# Nanobody mutations at the interface with a type I restriction endonuclease S subunit

The target was subunit S of a bacterial type I restriction endonuclease, possibly a single domain of it.

Target sequence: MKLQDLASVRSGLVLSRKQAKEPSEYRYPLINLRCIQQEGTIQLKEADIYEAKEPLKEEYLSQSGDIIVRLTAPYTAVLIDETTSGMVVSSNFVVIRVEDKSLLPEYLFWLLNTEKIKRKIYENATSNMLGAVNARFLADFELALLSVEDQRKISQFNLLAKRERQLLRMLADEKEKYYAGVLNQAYKRAKKGK

Starting nanobody sequence: EVQLVESGGRLVRTGGSLRLSCAASGFTGSLKTMGWFRQAPGKEREVVAAIFLKPGLPWHADFVKGRFTISRDNAKNTVYLQMNSLKPEDTAVYYCAAAKKAAISARTKNYEYWGQGTQVTVSS

The two are predicted to dock like this:
Amino acid sequence: MKLQDLASVRSGLVLSRKQAKEPSEYRYPLINLRCIQQEGTIQLKEADIYEAKEPLKEEYLSQSGDIIVRLTAPYTAVLIDETTSGMVVSSNFVVIRVEDKSLLPEYLFWLLNTEKIKRKIYENATSNMLGAVNARFLADFELALLSVEDQRKISQFNLLAKRERQLLRMLADEKEKYYAGVLNQAYKRAKKGK
Amino acid sequence: EVQLVESGGRLVRTGGSLRLSCAASGFTGSLKTMGWFRQAPGKEREVVAAIFLKPGLPWHADFVKGRFTISRDNAKNTVYLQMNSLKPEDTAVYYCAAAKKAAISARTKNYEYWGQGTQVTVSS
């Protein structure tokens, strides 16, 4: 089955076409390339505000369950959730919106980030001299569908594993702050003892 | 039904600081944007600052940039406006507003829910 048989596959908004020339009444949060983390997560504090000359159609705004794919290296796929919905997606990405119940968005998110699939995307992008993949290549991508239950098992494990890794990184950062504080206090006490 | 309750408005001296709070209650799950407007006597309501509740991205009007900061408590549907370096020109009734649309607009008609306002007075 081709991906386009199960999902809509569309390029994001070409930002210059709707950009306001003057301060606008229509401001939207924007997923830019800086938001995209290596493991397929979005760092929201890196988001920009996009000023549009007119209200944007909902098709230009991310929805929970969308997969957006970065069209240049490293071709990272990202799963949109409640916290990243309602954001403008630019033409630096393809938006995949699953429409058929036989394909789980979470499974597609895992699949597109596998080494095998990323290698296929890389090979296509380099053969066309631009280093970029387009919506048509992704739309024509062949899928061997697993049962929905097997898709669910794989995707649940992937999401839990990614969440665990995220939490470990956060804990490491907090421990660093804690020990810096402890050492500063020890220094201050030693300095006072003089 | 969504209700917005502001607090924190009072009299302060020029150069002083204030923090306003806006607590949202009721069926708040549909809210996408919250923000602060102000209205000085004889003037139209004007947007001061706003925040996209998801992803938590703030926006500030140019006339308050560097002095005011909007923020949000992620555990509550509460937004704050930290107001520093206050000037007599900041004297106004400050209103909390909320919208179901994920867009920040200066137009009051784009916001479905409003608080009753809190008075901020800055003396010379």

All structures and outcomes described here were computed predictions, and none was verified by experiment.

## L57T

The mutation L57T, in CDR2 of the starting nanobody, was predicted to be very harmful. L57 had rested against target P29, A47 and I49, a nonpolar patch well suited to leucine, and with threonine the nanobody could no longer be placed reliably on the target. Threonine is shorter and carries a hydroxyl, so it probably covered this patch poorly. The starting sequence remained the best design so far.

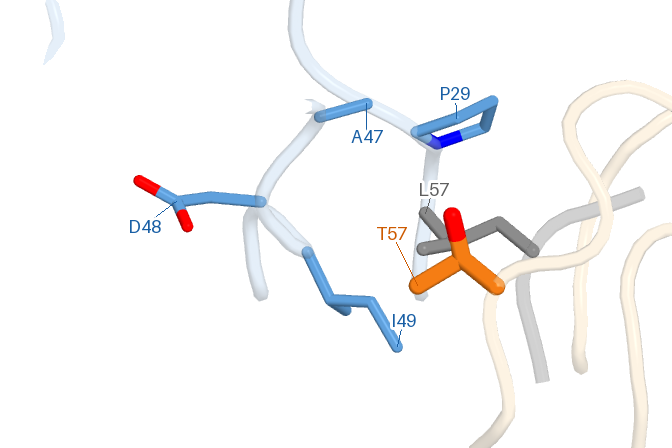
Binder mutation L57T beside target P29, A47, D48 and I49, with the old side chain in gray, the new one in orange and target residues in blue. Dashes in these pictures mark polar contacts in a single prediction; the text goes by what most predictions agree on, which may be fewer bonds.

## R107I

In CDR3, R107I was predicted to be harmless, leaving the design about level with the start. The arginine had lain against target E25 without a salt bridge, and isoleucine lay against the same residue. Elsewhere, binder P55 lost its contact with target M87. The positive charge at 107 thus appeared to contribute little in this background, despite the neighboring glutamate. The mutation was not kept.

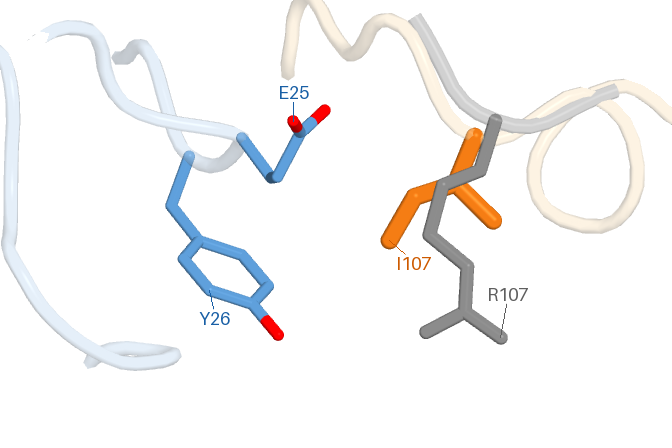
Binder mutation R107I with target E25 and Y26.

## R107G

Removing the same side chain altogether, with R107G, was predicted to be neutral relative to the start. Glycine only grazed target E25, while the adjacent binder residue A106 came into contact with that glutamate. Binder P55 again parted from target M87. Together with the isoleucine result, this suggested that the interface depended little on the side chain at 107. Arginine was retained.

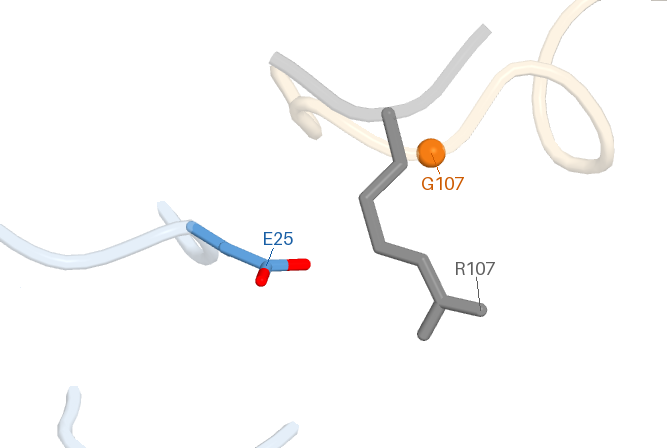
Binder mutation R107G with target E25.

## W59E

W59E, in CDR2, was predicted to do severe harm to the starting design. The tryptophan had covered target R27 and I49, whereas the glutamate design gave no dependable arrangement of the complex. A glutamate might seem a natural partner for an arginine, but an indole ring offers a broad face to both arginine and isoleucine, and a small charged group probably could not replace that surface. W59 stayed.

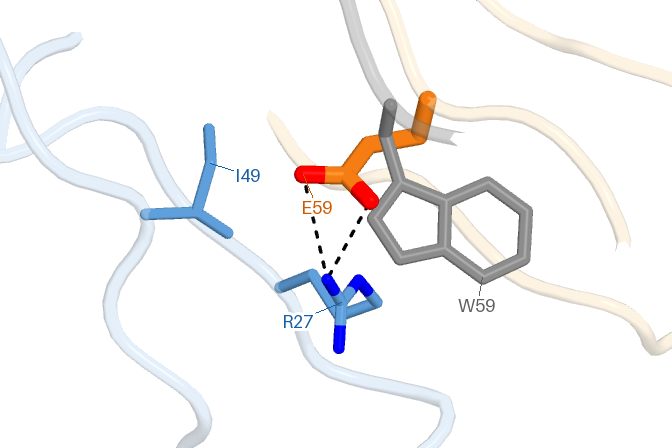
Binder mutation W59E with target R27 and I49.

## A103L

The CDR3 mutation A103L was predicted to be very helpful compared with the start. Alanine had reached only target Y28, while leucine extended along the target strand across Y26, R27 and Y28. The larger nonpolar side chain probably filled space beside the tyrosines that a methyl group left open.

The rest of the interface also adjusted. Binder K32, in CDR1, gained hydrogen bonds to target S85 and the backbone of target E82, and binder L57 met target D48. Binder F52 lost contact with target R27, and binder P55 with target P29 and M87. This became the best design so far, and L103 was carried forward.

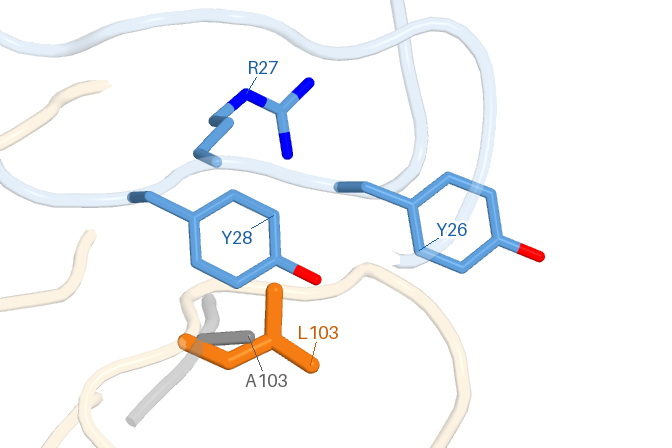
Binder mutation A103L with target Y26, R27 and Y28.

## A106N

Added to the L103 design, A106N in CDR3 was predicted to be helpful. Alanine had made only marginal contact with target E25 and R27. Asparagine settled against E25, formed a main-chain hydrogen bond with that residue's backbone, and hydrogen-bonded to R27. Nearby, the backbone of binder I104 gained a hydrogen bond to target R27, although binder L103 lost its contact with R27 and binder S105 its bond to the E25 backbone.

A small polar residue plausibly suited this site, where the target presented both charged side chains and accessible backbone. The design with L103 and N106 became the best design so far.

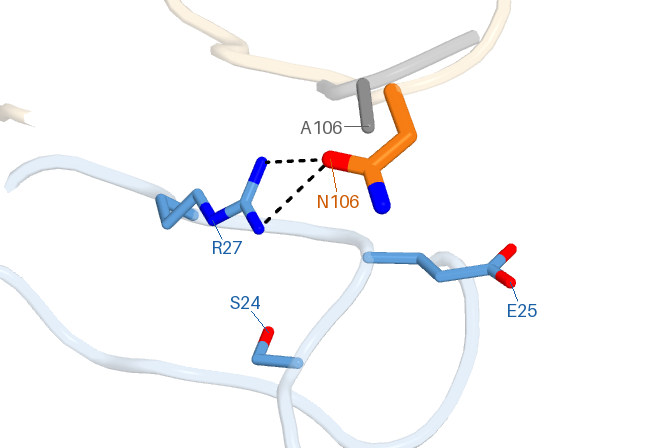
Binder mutation A106N with target S24, E25 and R27.

## A102N

A102N, also in CDR3, was predicted to make no appreciable difference to the best design so far. Asparagine preserved the alanine's contact with target P29, reached target G86 and hydrogen-bonded to the backbone of target S85. Binder N106 also gained a bond to the backbone of target S24. The added contacts brought no advantage, perhaps because the cost of removing water from the polar groups offset them. A102 was retained.

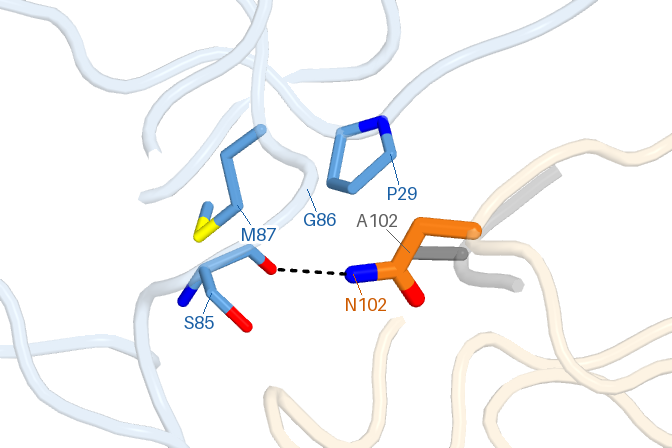
Binder mutation A102N with target P29, S85, G86 and M87.

## F52R and S105V

The combination of F52R in CDR2 and S105V in CDR3 was predicted to be very harmful. F52 had been seated on target Y28, P29 and I49, while S105 had only skimmed target E25, Y26 and R27. With both mutations, the position of the nanobody became too uncertain to assign contacts.

Arginine would bring a charge to a largely nonpolar patch, and valine would put a branched side chain between binder I104 and N106, whose backbones bonded to the target. Either could have been responsible, and this design did not separate them. Neither was kept.

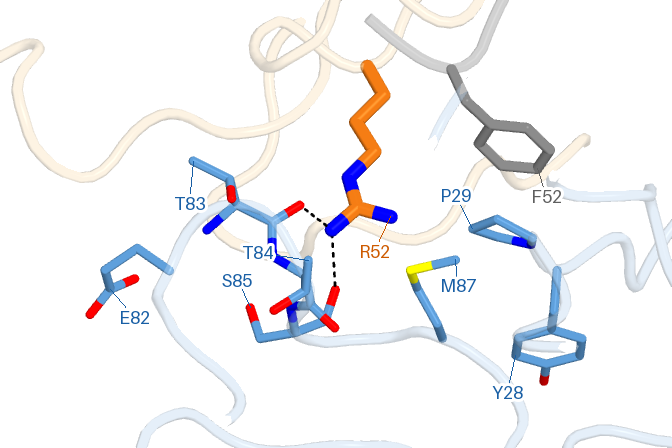
Binder mutation F52R with target Y28, P29, E82, T83, T84, S85 and M87.

## S105I

Made alone on the best design so far, S105I was predicted to be highly harmful. Although serine had made little contact with target E25, Y26 and R27, the isoleucine design yielded no trustworthy model of the complex, so lost side-chain contacts hardly explained the result. Isoleucine, like valine, branches at the β-carbon, and it may have disturbed the loop shape that let its neighbors pair with the target backbone. Serine was retained.

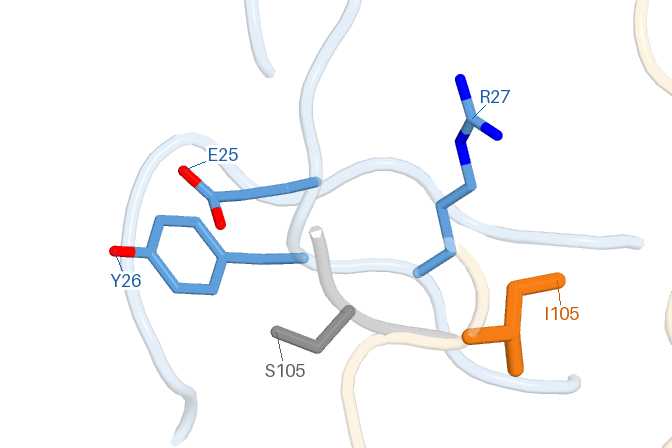
Binder mutation S105I with target E25, Y26 and R27.

## K32R and L57I

Together, K32R in CDR1 and L57I in CDR2 were predicted to be harmless but of no benefit. Arginine kept the lysine's hydrogen bond to target S85 and exchanged the bond to the backbone of target E82 for one to the backbone of S85. Isoleucine held on to target A47 and I49 but not D48, and binder P55 regained contact with target P29.

Both mutations conserved the character of the side chain. The contrast with L57T suggested that position 57 needed nonpolar bulk more than the exact shape of leucine. The pair was not carried forward.

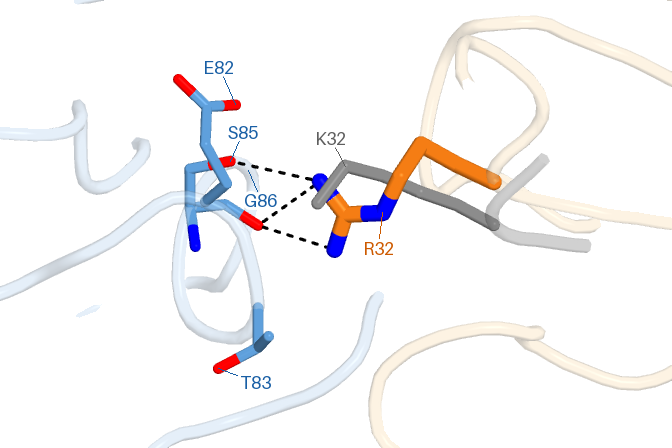
Binder mutation K32R with target E82, T83, S85 and G86.

## K32R and P58A

Pairing K32R with the CDR2 mutation P58A was predicted to be neutral against the best design so far. R32 again bonded to target S85 and its backbone, giving up target E82, and binder P55 again met target P29. At position 58, proline and alanine alike only brushed target I49, so the proline ring appeared dispensable in this combination. Neither mutation was adopted.

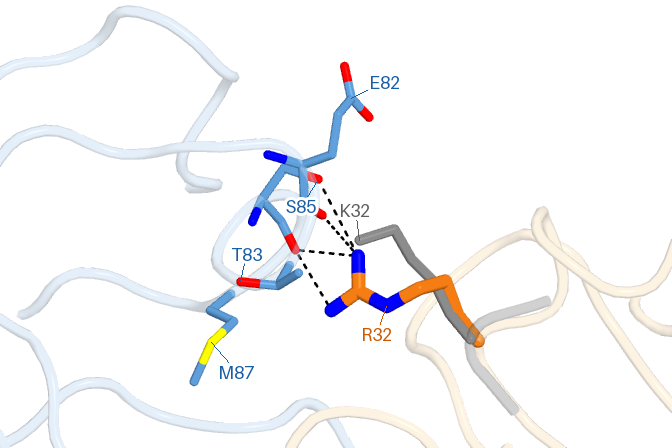
Binder mutation K32R with target E82, T83, S85 and M87.

## K54D and P55A

The adjacent CDR2 mutations K54D and P55A were predicted to be helpful as a pair. Binder residue 54 lay against target T83 and residue 55 against target L44 both before and after, so the contacts did not account for the gain. Aspartate is common in turns and alanine restricts the backbone less than proline, so the loop may have adopted its bound shape more easily. Neither mutation was tested alone, and neither could be given the credit. Both joined L103 and N106 in the new best design so far.

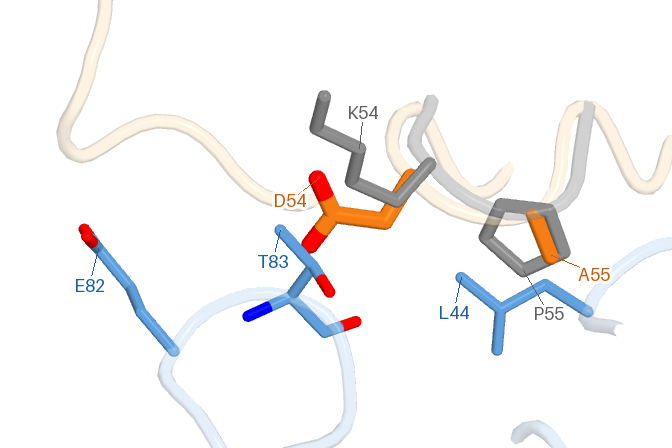
Binder mutations K54D and P55A with target L44, E82 and T83.

## F52G

In this new background, F52G was predicted to be very harmful. The phenylalanine ring had spanned target R27, Y28, P29 and I49, whereas glycine made no consistent contact with the target. Binder K101 gained a salt bridge with target E58 and binder A102 reached target G86, but these did not compensate. As a single mutation, it indicated that F52 mattered in its own right, probably by filling the nonpolar center of the site. F52 was kept.

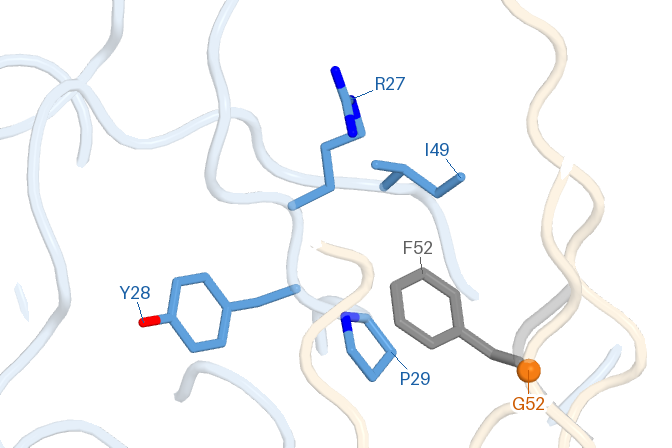
Binder mutation F52G with target R27, Y28, P29 and I49.

## S105Y

The CDR3 mutation S105Y was predicted to be harmless, with the design roughly matching the best so far. Tyrosine leaned on target E25 and Y26, which serine had scarcely reached, without a clear gain. Since so large a residue was tolerated, size alone was unlikely to explain the isoleucine result, and branching next to the backbone remained the more plausible cause. The mutation was not carried forward.

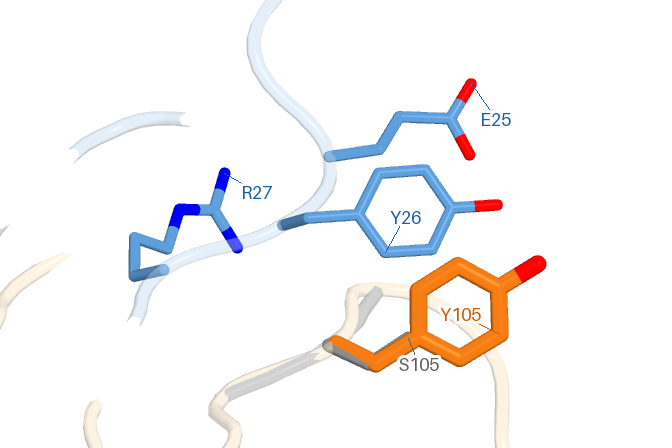
Binder mutation S105Y with target E25, Y26 and R27.

## R107K

R107K was predicted to leave the best design so far essentially unchanged. In this background R107 formed a salt bridge with target E25, and lysine preserved it, as might be expected of another long, positively charged side chain. Whether the bridge mattered remained open, because isoleucine and glycine had been tried only in the starting design, which lacked it. Arginine was retained.

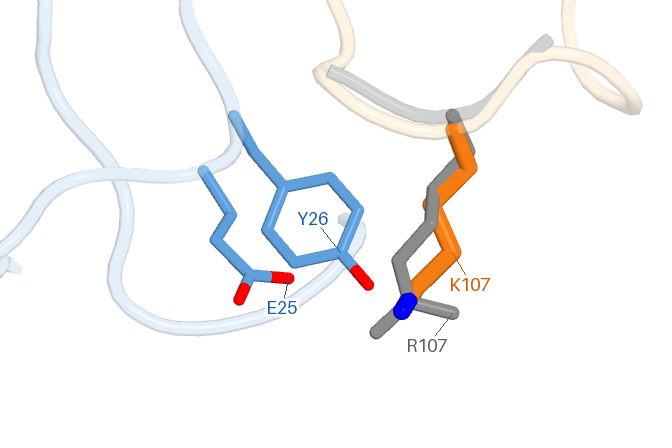
Binder mutation R107K with target E25 and Y26.

## K54D, P55A, A103L and A106N combined

The best design overall carried K54D, P55A, A103L and A106N. It was predicted to be a large improvement on the start, and its interface was modelled with confidence.

Final nanobody sequence: EVQLVESGGRLVRTGGSLRLSCAASGFTGSLKTMGWFRQAPGKEREVVAAIFLDAGLPWHADFVKGRFTISRDNAKNTVYLQMNSLKPEDTAVYYCAAAKKALISNRTKNYEYWGQGTQVTVSS

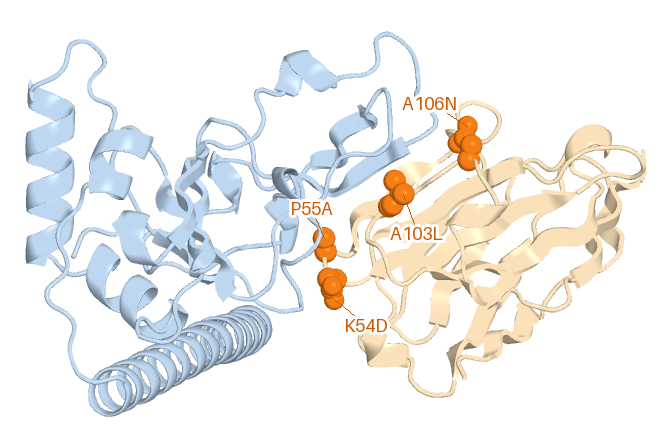
The whole final complex, with the target in pale blue, the binder in pale orange and the side chains that differ from the start as orange spheres.

## What the predictions favored

The predictions favored a hydrophobic CDR2 surface over target R27 to P29 and A47 to I49, with aromatic residues at binder positions 52 and 59 and a bulky aliphatic one at 57. In CDR3, they preferred leucine to alanine at 103, against target Y26 and Y28. They also preferred asparagine at 106, which joined the backbone of binder I104 in hydrogen bonding along target E25 to R27.

Around this core, lysine or arginine served at binder position 32, near target S85, and at 107, near target E25. Binder D54 and A55 were favored as a pair, while extra contacts from positions 102 and 105 brought no predicted gain.

The predictions argued against small or polar replacements for binder F52, L57 and W59, and against isoleucine, and possibly any β-branched residue, at position 105.